The binder covered a surface of helices, strands and loops, where aromatic and aliphatic side chains lay among charged ones. That surface belonged to a Eubacteriales transcriptional regulator (an effector binding domain protein), and the binder was a nanobody. Every structure and binding outcome described here was computed, not measured.

Target sequence: MDYEIVTLPEKKAAGITARTNNHAPDMGSVIGGLWERFYARGIYASIPADRRGWVLGIYSNYESDENGDYDMTAACEVTDTAGIPEHLSLCTIPAGRYAKFVVKGDVQQALVQFWTELWSLDLKRAFRADFEEYHGIEGRDAEIHVYIGLKE

Starting nanobody, numbered sequentially rather than by an antibody scheme: QVQLVESGGGVVQPGRSLRLSCAASGSVDRIRYMGWYRQAPGKQRELVASISVKSGTTNYADSVKGRFTISRDNSKNTMYLQMNSLKPEDTAVYYCYALIVSLSGYYPSNPKEYWGQGTQVTVSS

The nanobody's long CDR3 supplied most of the starting contacts. Each candidate was made from the best design so far, the incumbent, and compared with it. All substitutions were in the binder.

The first candidate, G105E, replaced a CDR3 glycine that grazed target Q108. Predicted binding increased, and it became the incumbent. E105 hydrogen-bonded to Q108 through its backbone, and the backbone of binder Y106 gained a bond to target W35, although that of binder Y107 lost one to Q108. Replacing flexible glycine may have steadied the loop.

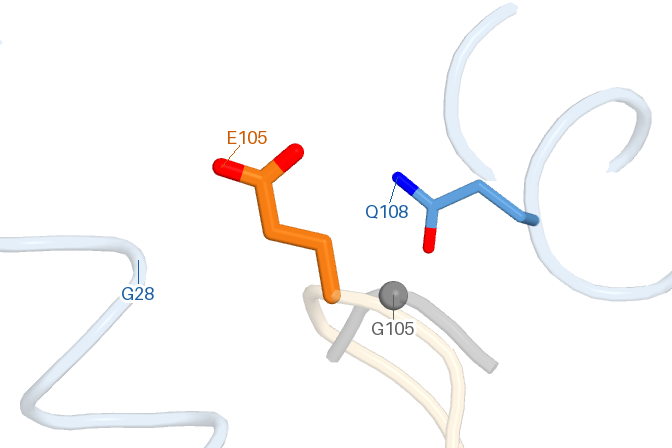
G105E beside target G28 and Q108, with the old residue gray, the new one orange and the target's residues blue. In every panel, a dashed line is a polar contact in that particular model; only those that persist from model to model count as bonds in the text.

Y106F removed the hydroxyl from a CDR3 ring lying against target M27, G28, Q108 and V112. It roughly tied with the incumbent on predicted affinity and was not kept. Phenylalanine exchanged packing against Q108 and V112 for target I31 and retained its backbone hydrogen bonds, so the hydroxyl seemed dispensable.

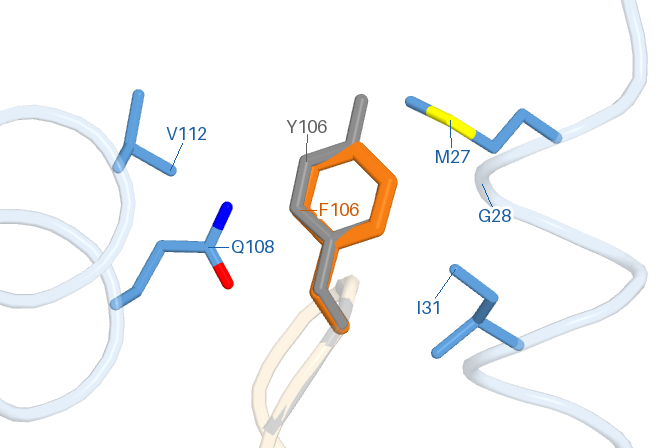
Y106F among target M27, G28, I31, Q108 and V112.

E105K reversed the charge of the residue whose backbone bonded to target Q108. The binder was predicted to bind much as before, and E105 stayed. Lysine made the same bond, suggesting that backbone shape mattered more here than charge.

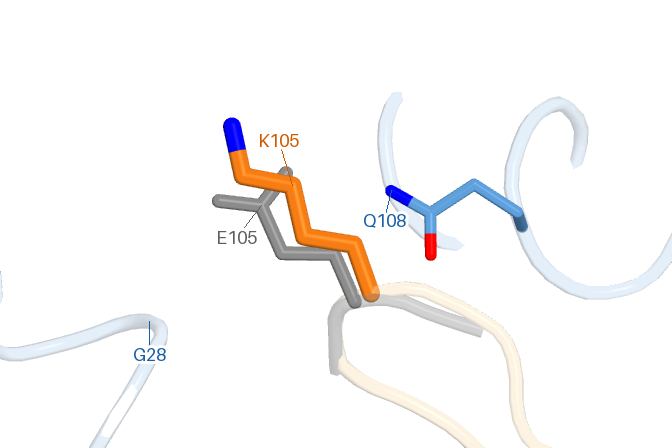
E105K beside target G28 and Q108.

Y114F altered a tyrosine at the end of CDR3 that brushed target E138. The candidate was expected to attach about as firmly and was set aside. Phenylalanine made no consistent target contact, but there had probably been little to lose.

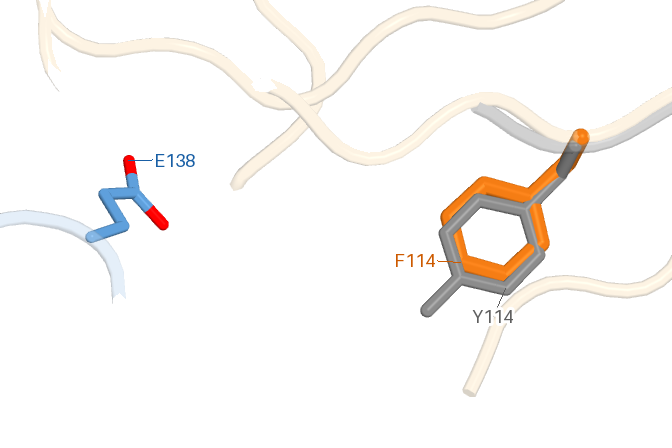
Y114F with target E138.

S52N/Y106F combined a change at a CDR2 serine lacking stable target contact with the earlier change to the ring against target M27, G28, Q108 and V112. The modelled hold tightened, and both substitutions were carried forward. Binder N52 and Y33 each gained a hydrogen bond to target E36, while F106 added target I31 to its contacts. Since Y106F alone had tied, the gain probably depended on asparagine, whose longer side chain could reach the carboxylate.

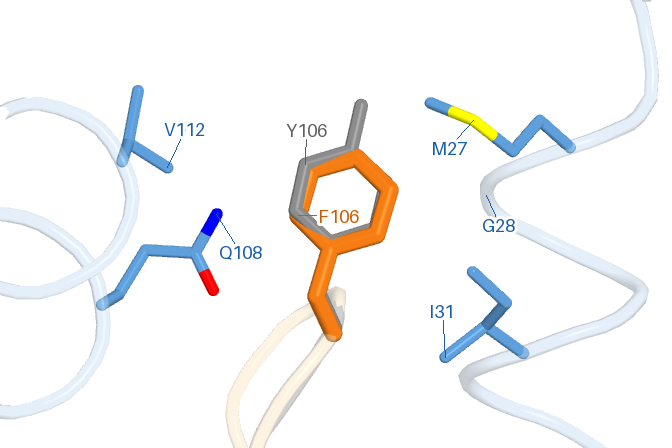
Y106F, from S52N/Y106F, among target M27, G28, I31, Q108 and V112.

N110R replaced a CDR3 asparagine resting against target H135. Computed binding increased, making this the incumbent. Arginine lay against target W54 and formed a backbone-to-backbone hydrogen bond with target G136. Binder I100 gained contact with target E138, and binder Y107 with target V107 and Y134, while binder S104 lost its bond to target Q108. The long side chain and backbone bond together may have seated the loop better.

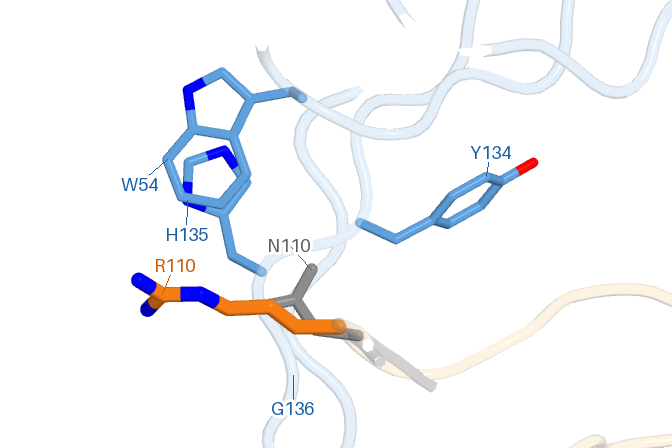
N110R with target W54, Y134, H135 and G136.

Y97R/V101E changed two CDR3 residues that touched target A45 and Y39, respectively. The candidate lost heavily to the incumbent on predicted affinity and was dropped. It could not be placed reliably on the target, so its contacts were unknown. Burying charges at hydrophobic contacts was a plausible cost, though neither substitution could be singled out.

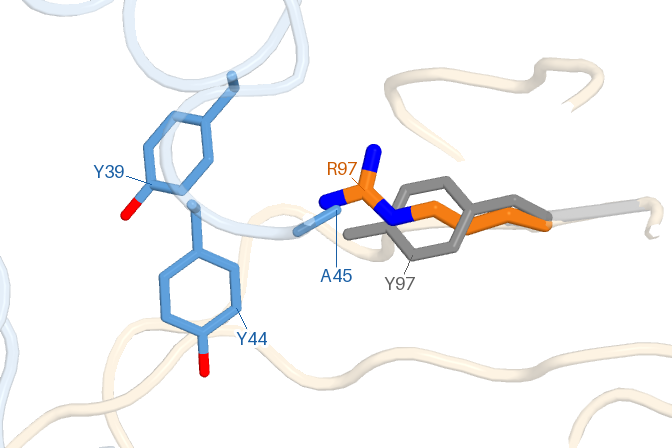
Y97R overlaid on the earlier design's pose, with target Y39, Y44 and A45.

S102R replaced a CDR3 serine in marginal contact with target E138. The binder was predicted to bind more loosely, and serine stayed. Arginine formed a salt bridge with target D106, but binder Y107 lost its hydrogen bond to target V107 and its packing against target Y134 and I144. The new ion pair apparently did not repay that disturbance.

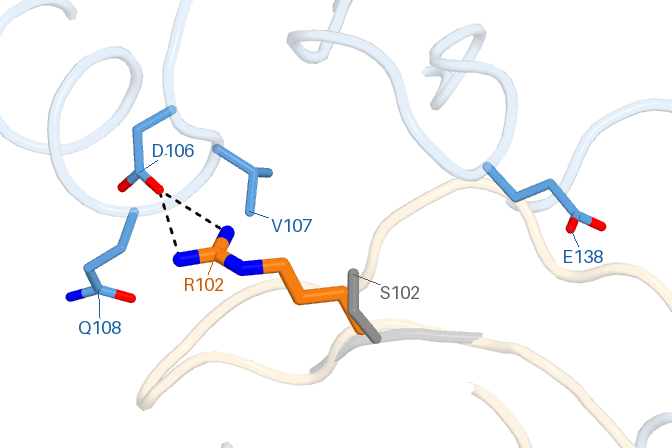
S102R with target D106, V107, Q108 and E138.

L103T/R110N changed the CDR3 leucine against target W35 and Y39 and reverted the arginine that engaged target W54 and G136. The candidate was expected to attach far less firmly and was discarded. Threonine left both aromatic rings and only grazed target V107; asparagine still touched W54 but lacked the backbone-to-backbone bond. Undoing an earlier gain and shortening a hydrophobic side chain could both have contributed.

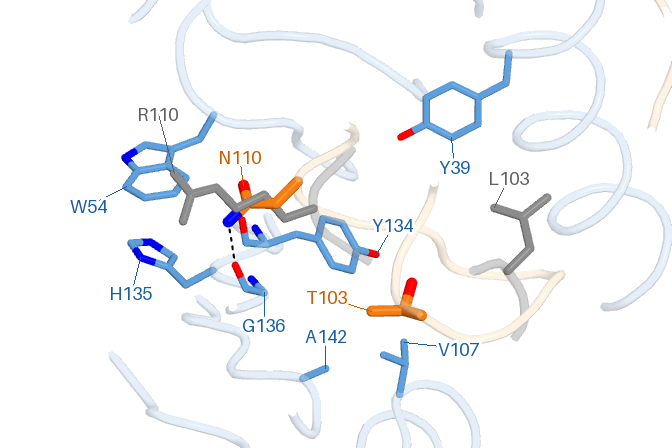
L103T/R110N with target Y39, W54, V107, H135 and G136 among the surrounding residues.

S104V/P111M replaced a CDR3 serine that skimmed target V107 and Q108 and a proline nestled against target Y39, Y44 and V55. The predicted hold loosened greatly, and the incumbent stood. No dependable arrangement of the complex emerged to explain this. Losing proline's rigidity and compact fit was one possibility, but valine's effect was not separated from it.

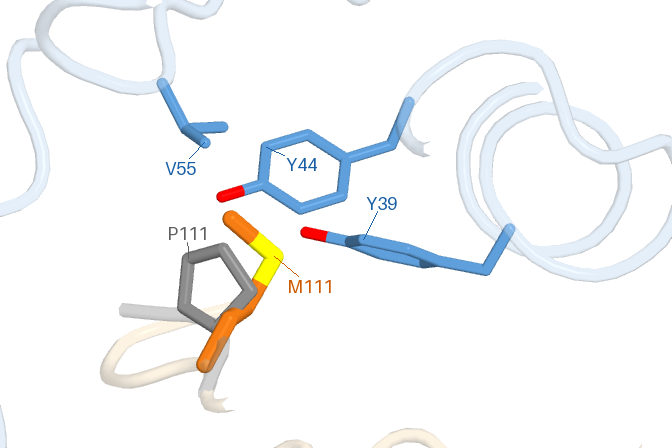
P111M with target Y39, Y44 and V55.

Y97D/S109Y changed the tyrosine on target A45 and a CDR3 serine lightly touching target Y39, G136, I137 and E138. Predicted binding decreased sharply, and neither was kept. Aspartate scarcely reached A45. Y109 packed against target V107, G136, I137 and A142, but binder L103 lost target W35, and binder F106 lost target M27 and I31. Either the small charged residue at 97 or the bulk at 109 could have been responsible.

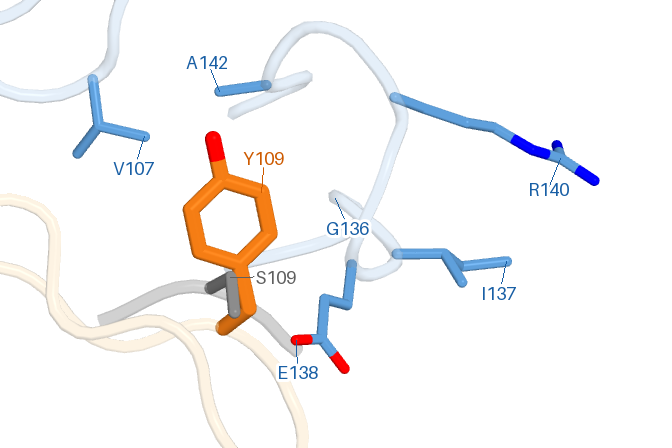
S109Y with target V107, G136, I137, E138, R140 and A142.

S109E changed only that serine, with its light contacts to target Y39 and the G136–E138 loop. It lost to the incumbent by a wide margin on computed affinity and was dropped. Glutamate touched G136, while binder I100 lost target E138 and binder L103 lost target W35 and Y39. As with tyrosine, a larger residue here seemed to unseat other parts of CDR3, and repulsion from E138 may have added to the cost.

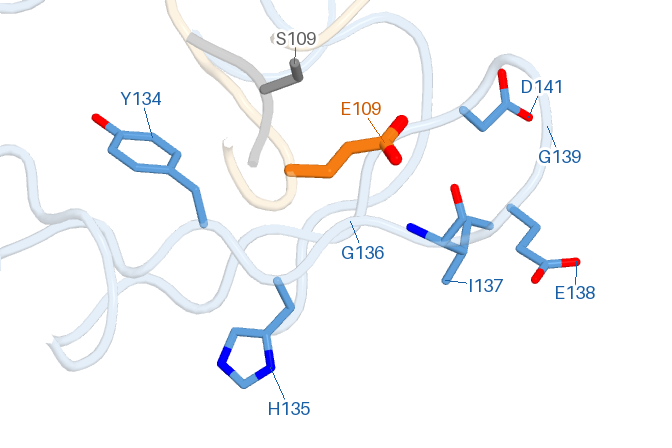
S109E beside target Y134 through G139 and D141.

S50E/Y107F altered a CDR2 serine bonded to the backbone of target A40, and a CDR3 tyrosine bonded to the backbone of target V107 and packed against target L111, Y134 and I144. The binder was predicted to bind much more loosely, so both original residues stayed. Glutamate touched A40 and bonded to the backbone of target R41, while binder Y33 lost its packing against target E36. Phenylalanine, lacking the hydroxyl, lost the hydrogen bond and lay against target V107, L111 and E132. Either rearrangement might have caused the loss.

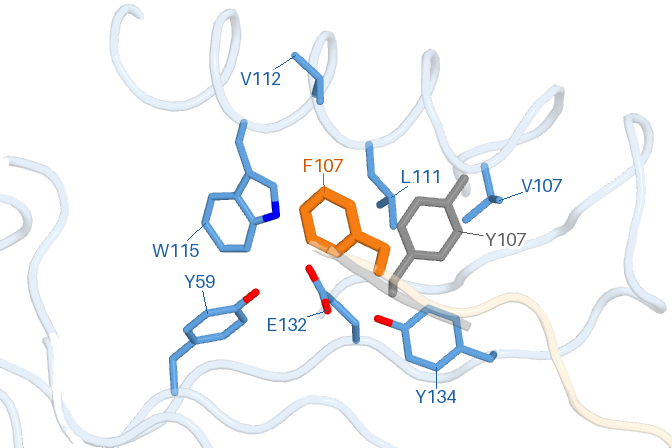
Y107F among target Y59, V107, L111, V112, W115, E132 and Y134.

F106W/R110Y enlarged the ring against target M27, G28, I31 and V112 and replaced the arginine at target W54 and G136. The candidate was expected to attach less firmly and was not retained. Both new residues kept those partners, but position 106 lost its backbone hydrogen bond to target W35. Tryptophan may have shifted the backbone, although losing arginine could also have mattered.

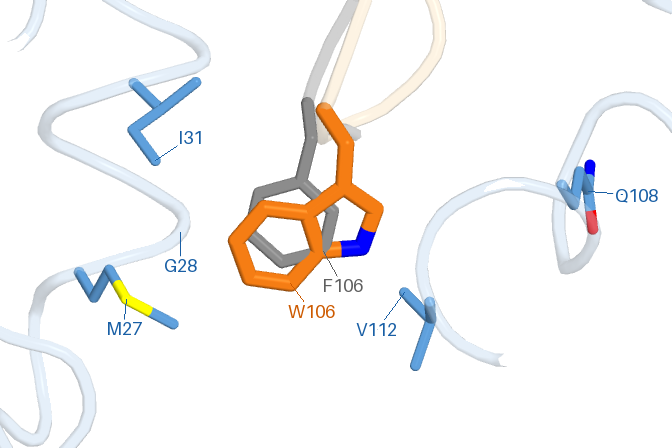
F106W among target M27, G28, I31, Q108 and V112.

L103Y replaced the leucine against target W35 and Y39. The modelled hold loosened, and leucine stayed. Tyrosine kept both contacts and added a hydrogen bond to the backbone of W35, so the contacts did not explain the result.

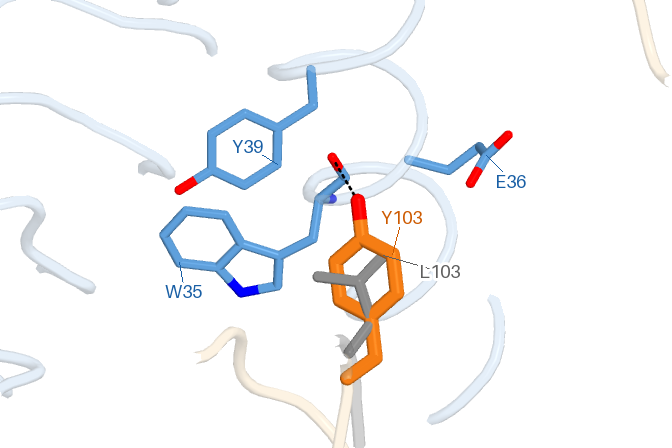
L103Y with target W35, E36 and Y39.

The best design overall carried S52N/G105E/Y106F/N110R. It was predicted to bind far better than the starting nanobody, with a confidently modelled interface.

Final sequence: QVQLVESGGGVVQPGRSLRLSCAASGSVDRIRYMGWYRQAPGKQRELVASINVKSGTTNYADSVKGRFTISRDNSKNTMYLQMNSLKPEDTAVYYCYALIVSLSEFYPSRPKEYWGQGTQVTVSS

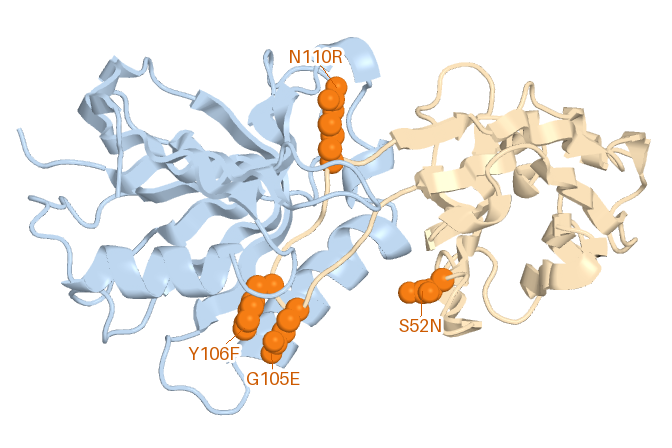
The final complex, with the target pale blue, the binder pale orange and the side chains of S52N/G105E/Y106F/N110R as orange spheres.

The predictions favored a CDR3 that laid hydrophobic side chains across this target. Binder L99, V101, L103, P108 and P111 gathered around target W35 and Y39, binder Y97 covered target A45, and binder Y107 reached target L111, Y134 and I144. In the binder, leucine was preferred at 103, phenylalanine or tyrosine served at 106, and either glutamate or lysine could replace glycine at 105. Arginine at 110 suited target W54, and asparagine at 52 offered a hydrogen bond to target E36. Salt bridges from binder R30 and E113 to target E138 and R52, respectively, were present at both start and finish but were not probed.

The predictions disfavored arginine at binder position 102, tyrosine at 103 and glutamate at 109, where the small serine fared best. Charges at 50, 97 or 101, tryptophan at 106 and replacement of binder Y107 or P111 also looked risky, though these were tried only in paired substitutions. A new contact tended not to improve predicted binding when it came at the expense of CDR3's packing against the target's aromatic residues.